The surface this binder covers, on a sensor histidine kinase from Streptomyces, is made of an exposed strand edge, the helix beside it and the largely hydrophobic groove between them. The binder, a 77-residue miniprotein, lays a strand along that edge and its second helix over the groove.

Target sequence: MDGGRVRGHAAVPVELDLRLPSERVPERLEVAAYYVTSECLTNAAKHAHARVVQVAARVRDDVLELTVRDDGVGGADPGRGSGLIGLIDRVEAIGGKLAVGSPPGEGTTVDVRLPLAGSSPGL

Starting binder: PPFPLRIRIRDDDGEEFPEEEIEELRERYNARLRAMEDGEEDEEDILRYAALAFVEIFREAAARRAERERRRRRRRR

A model of the two together, with the target as the first chain:
């Protein structure tokens, strides 16, 4: 008796907590938000054994603030093959900042701040 | 779980976006995710679509808010 088979590979539930801006968000920031969120969802589902991922987004003081948080195992380190190095590089290339908090056993939180104006690398 | 996206949308001052529109967005994007789960798409494709859905929902909701504000200004004449 080998127990029940786990059905499929259902995606981890994602909770979106969105606070609408009064300002337009430039496409380059939307692209960056996509890549951050995509990598964080992959990490949460495949590596952290998370049961939920929360995505919060708002524009405040001309900054797009994006937070992706999971309830997984934590212990992620940007310098140790977690894919976060590439995300940091991408975010910094457009003038933003990415910070990671991932205490072991307490899940992972990725905080991104993307300035809406004056963030073009061509400056 | 029957769907991967749960959605809460608020304005800058914290007032809830119209619930009917939230439900419309939730159903639209979750219906596609369910179809992908029933098809041959793998988990990575589904997760990438969820990330895309976040960005598109944020953009679409902001556009609907801006359109409502424009209509309100016309009615005040």
């Amino acid at each position: 008796m080998d127990g029940g088979r786990v059905r499929g590979h259902a995606a981890v539930p994602v909770e979106l907590d969105l606070r609408l801006p009064s300002e337009r968000v430039p496409e380059r920031l939307e692209v960056a938000a996509y890549y951050v969120t995509s990598e964080c969802l992959t990490n949460a589902a495949k590596h952290a054994h998370a049961r939920v991922v929360q995505v919060a987004a708002r524009v405040r003081d001309d900054v797009l603030e994006l937070t992706v948080r999971d309830d997984g195992v934590g212990g992620a380190d940007p310098g140790r093959g977690s894919g976060l190095i590439g995300l940091i590089d991408r975010v910094e290339a457009i003038g933003g900042k990415l910070a990671v908090g991932s205490p072991p056993g307490e899940g992972t939180t990725v905080d991104v701040r993307l300035p809406l104006a004056g963030s073009s690398p061509g400056l | 779980p029957p769907f991967p996206l749960r959605i809460r949308i608020r304005d800058d001052d914290g007032e809830e976006f119209p619930e009917e529109e939230i439900e419309e967005l939730r159903e639209r994007y979750n219906a596609r995710l369910r179809a992908m789960e029933d098809g041959e798409e793998d988990e990575e494709d589904i997760l990438r679509y969820a990330a895309l859905a976040f960005v598109e929902i944020f953009r679409e909701a902001a556009a609907r808010r801006a359109e409502r504000e424009r209509r309100r200004r016309r009615r005040r004449r």

All structures and binding effects here come from models, and none is an experimental finding. Every mutation is in the binder, and each variant is compared with the parent sequence, the best design so far.

Q: What does Leu47→Ala do in the second helix?

A: The variant is predicted to bind better and becomes the parent sequence. Leucine lies against target Leu41 and Ala45, while alanine keeps only Leu41. Binder Phe3 gains contact with target Val12, so the smaller side chain may let the N-terminal loop settle closer.

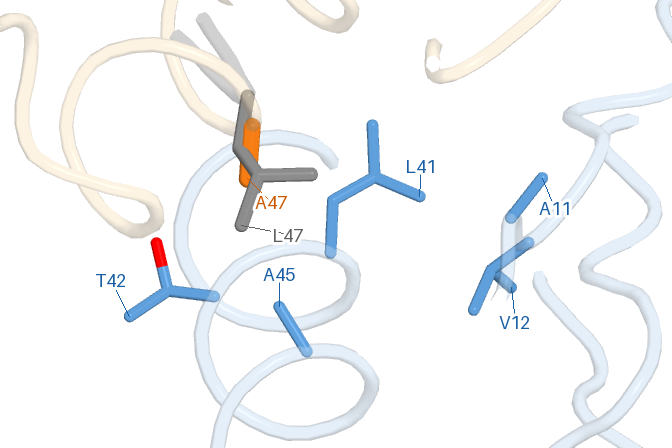
Leu47→Ala near target Leu41, Thr42 and Ala45, with the old side chain gray, the new one orange and target residues blue. Dashes in these pictures mark polar contacts in a single prediction; the text follows the consensus of the predictions, so the two can differ.

Q: What happens with Pro2→Leu in the N-terminal loop and Ala66→Arg in the second helix?

A: The predicted effect is positive, and both are carried forward. Proline only grazes the target. Leucine rests on target His9 and forms a backbone hydrogen bond with Val12, plausibly helped by the amide hydrogen that proline lacks. Where alanine had no stable partner, Arg66 reaches target Ser22 and Arg24, despite the latter's like charge. Either mutation could account for the gain.

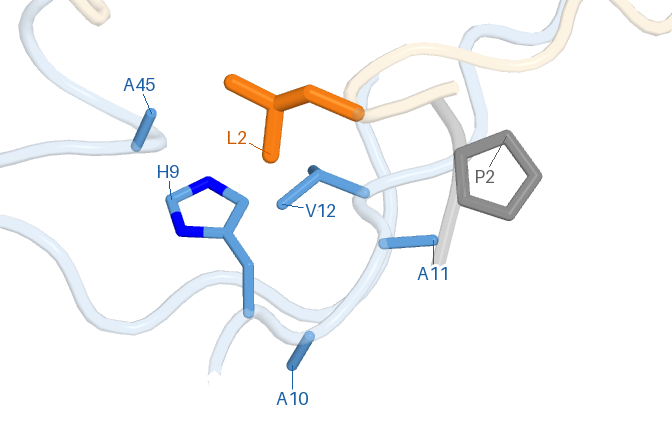
Pro2→Leu near target His9, Ala11 and Val12.

Q: How about Pro4→Val, just before the strand, with Arg10→Val within it?

A: Predicted binding is about the same, so the parent sequence stays. Val4 keeps proline's contacts and adds a backbone hydrogen bond to target Val12. Val10 retains the strand pairing but loses arginine's salt bridge to target Asp17. A gain and a loss may be cancelling.

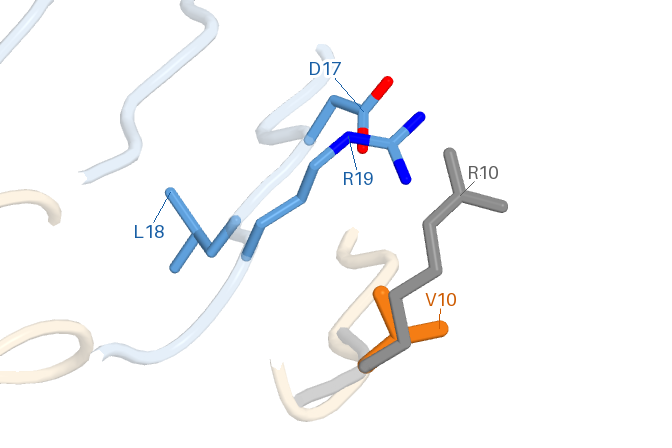
Arg10→Val near target Asp17, Leu18 and Arg19.

Q: And Pro4→Val with Ala62→Lys in the second helix?

A: The computed effect is neutral, and neither is kept. Val4 again bonds to target Val12, and Lys62 adds a salt bridge with target Glu30 to alanine's contact with Pro21. Other contacts fade, including that of binder Phe58 with target Ala57, so new bonds need not mean a net gain.

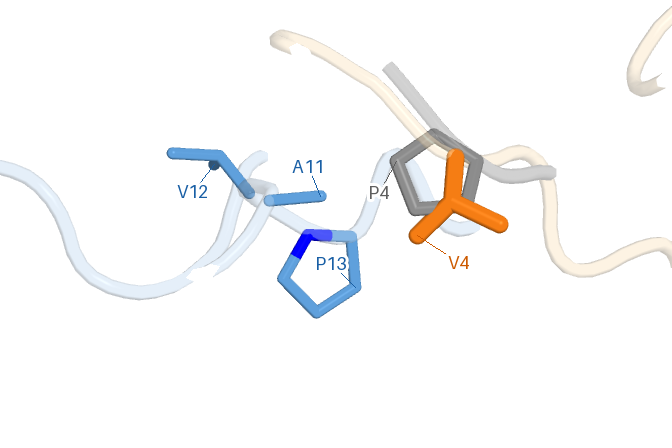
Pro4→Val near target Ala11, Val12 and Pro13.

Q: What follows from Phe54→Met and Arg65→Ala, both in the second helix?

A: This variant is predicted to bind worse and is dropped. Phe54 fills the groove among target Leu16, Leu18, Thr37, Val55, Ala57 and Leu66, whereas methionine reaches only Val14 and Leu16. Ala65 loses arginine's hydrogen bond to the backbone of target Leu20 and its packing along Pro21 and Ser22. Both losses could matter.

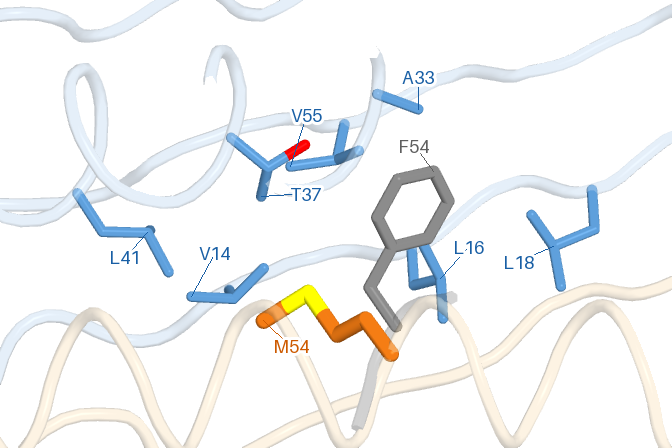
Phe54→Met near target Val14, Leu16, Leu18, Thr37 and Val55.

Q: What does Asp11→Gly do at the end of the strand?

A: It is level with the parent sequence by the score and is not adopted. Both residues merely brush target Leu20. Binder Asp12 gains a salt bridge to target Arg58, while binder Arg65 and Arg66 lose some packing.

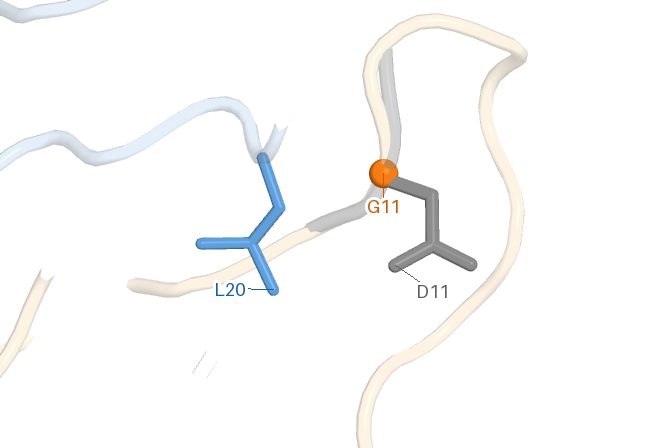
Asp11→Gly near target Leu20.

Q: What about Ala47→Met with Ile57→Ser in the second helix?

A: The pair is computed to be strongly unfavorable and is discarded. Methionine adds contact with target Ala45, but binder Phe3 loses target Val14 and Leu41, and binder Leu2 loses its backbone bond. As with the original leucine, bulk at 47 may crowd the loop. Ile57 hardly meets the target, yet polar serine could weaken the binder's own core.

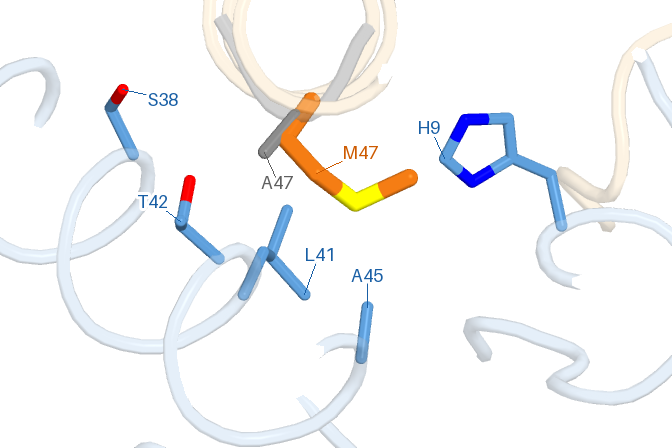
Ala47→Met near target Leu41, Thr42 and Ala45.

Q: Suppose Pro4→Val comes with Glu43→Asp, early in the second helix?

A: Predicted binding hardly changes, and the parent sequence stands. Val4 makes its extra backbone bond, while the shorter aspartate gives up glutamate's hydrogen bond to target His9 and its contact with Lys46. Those contacts are either dispensable or offset by the valine.

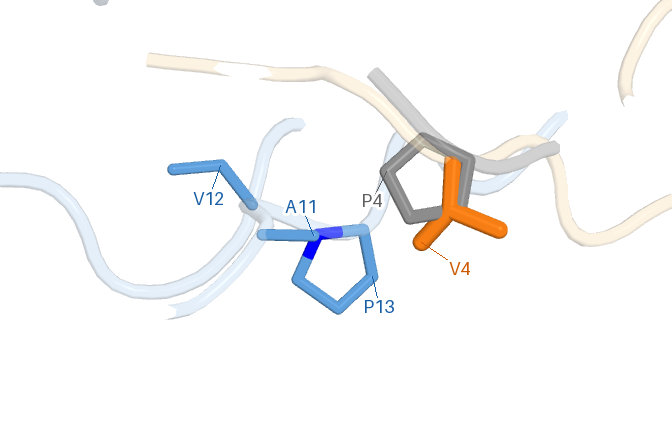
Pro4→Val near target Ala11, Val12 and Pro13.

Q: What do Phe3→Trp in the loop and Ala51→Trp in the second helix do?

A: The variant is predicted to bind far worse and is rejected. Phe3 nestles among target Val12, Val14, Leu41 and Ala45, but Trp3 finds no lasting contact. Ala51 sits against target Tyr34, Thr37 and Ser38, whereas Trp51 lies toward Glu30, Ala57 and Leu66, with the whole binder in a different pose. One or both rings are probably too large for the original fit.

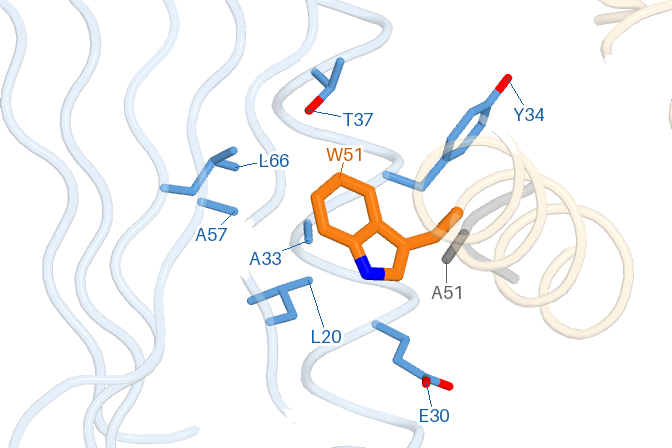
Ala51→Trp near target Ala33, Tyr34 and Thr37, with the old binder laid onto the new pose.

Q: What does Arg10→Val do alone?

A: The predicted effect is negative, so arginine stays. The backbone bonds to target Leu18 and Leu20 survive, but the Asp17 salt bridge goes. That bridge seems to outweigh any repulsion from target Arg19, and Val4 may have masked its loss earlier.

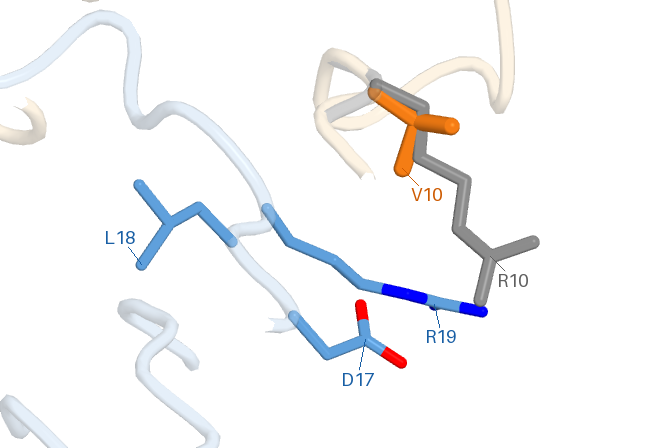
Arg10→Val near target Asp17, Leu18 and Arg19.

Q: And Arg10→Val together with Phe3→Leu?

A: This variant is inferior by the score and is set aside. The Asp17 bridge is again missing, and Leu3 leaves phenylalanine's hydrophobic patch, only skimming target Pro13. Since Arg10→Val is unfavorable alone, the share due to leucine is unclear.

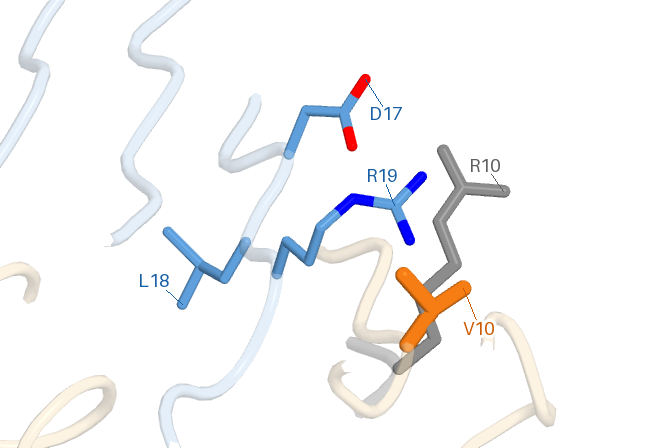
Arg10→Val near target Asp17, Leu18 and Arg19.

Q: How do Leu2→Ile in the loop and Ile7→Met in the strand fare?

A: They are computed to be unfavorable and are not retained. Ile2 keeps the backbone bond to target Val12 but loses His9, perhaps because it branches closer to the backbone. Met7 packs against target Leu16 more than isoleucine does, which does not explain the decline.

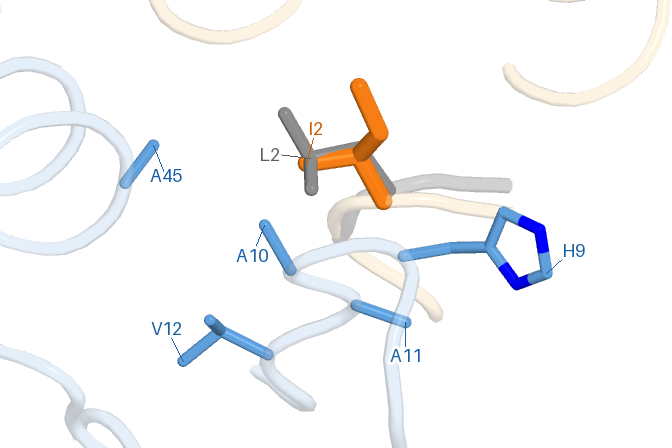
Leu2→Ile near target His9, Ala11 and Val12.

Q: What of Phe3→Met with Asp12→Glu, in the loop after the strand?

A: The predicted effect is negligible, and neither is taken up. Met3 loses the ring's packing but takes over binder Leu2's backbone bond to target Val12. Glu12 trades aspartate's hold on target Leu20, close to the like-charged Glu23, for a salt bridge with target Arg58. The more favorable charge pairing may compensate for the lost packing.

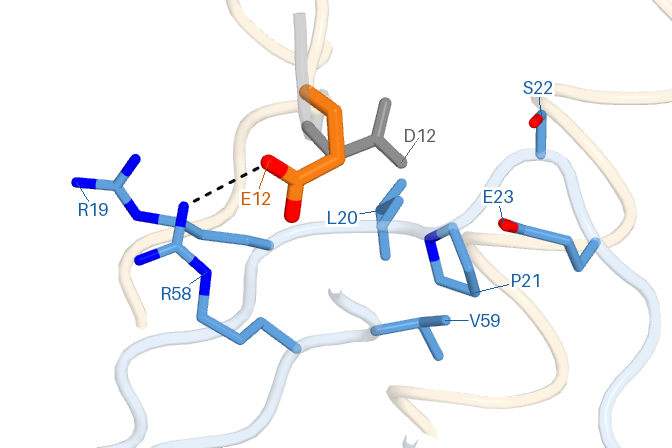
Asp12→Glu near target Leu20, Glu23 and Arg58.

Q: What does Leu52→Tyr do in the second helix?

A: Predicted binding is essentially unchanged, so leucine remains. Both side chains lean on target Tyr34, and the aromatic ring finds no additional partner.

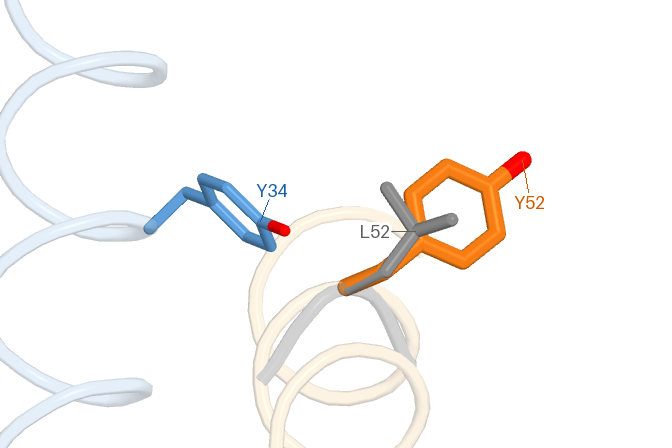
Leu52→Tyr near target Tyr34.

Q: What about Arg8→Met in the strand and Ala61→Ser in the second helix?

A: The variant is predicted to bind worse and is passed over. Met8 keeps the backbone bonds to target Leu16 and Leu18, and Ser61 still touches target Leu20, so these contacts offer little explanation. Removing a positive charge near target Asp17, or placing a hydroxyl against leucine, could be the cost.

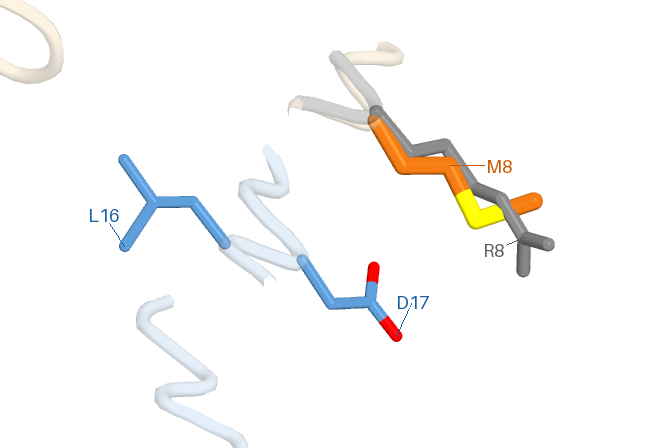
Arg8→Met near target Leu16 and Asp17.

Q: What comes of Ala50→Leu and Phe58→Asp in the second helix?

A: The predicted effect is negative, and the parent sequence is kept. Phe58 covers target Leu18, Leu20, Pro21, Ala57 and Leu64. Aspartate keeps only Leu20 and brings a like charge near target Glu30, a poor match for this site. Leu50 presses on target Leu41, which alanine scarcely reached, but binder Phe3 loses target Val12 and Val14. Either mutation may contribute.

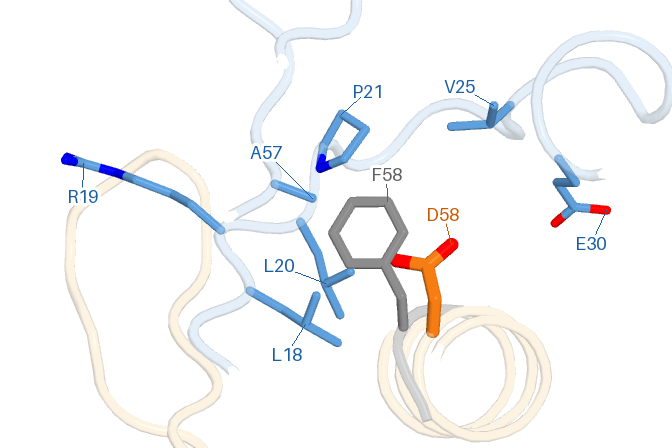
Phe58→Asp near target Leu18, Leu20, Pro21 and Glu30.

The best design overall carries Leu47→Ala, Pro2→Leu and Ala66→Arg. It is predicted to bind far better than the starting binder, and its interface is modelled with confidence.

Final binder: PLFPLRIRIRDDDGEEFPEEEIEELRERYNARLRAMEDGEEDEEDIARYAALAFVEIFREAAARRRERERRRRRRRR

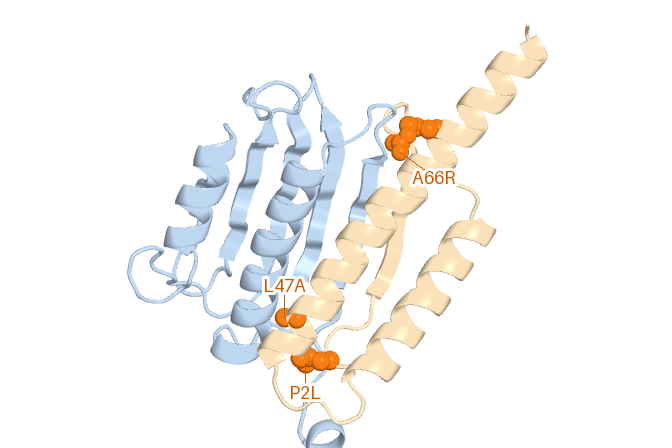
The final complex, with the target pale blue, the binder pale orange and the side chains that differ from the start as orange spheres.

So what does this target want? The predictions favor a strand paired with the target's edge from Val12 to Leu20, with binder Arg10 bridging to target Asp17, and a small residue at binder 47, against target Leu41. With less certainty, since these changed only in pairs, they favor binder Phe54 and Phe58 in the hydrophobic groove, Ala51 against the target helix, Leu2 and Phe3 in the N-terminal loop, and Arg65 and Arg66 along the target loop around Ser22. Binder positions 4, 11 and 52 appear tolerant of the substitutions tried. The predictions argue against bulk at binder 47 or 51, acid or a flexible chain in place of the groove's rings, and loss of the Asp17 salt bridge.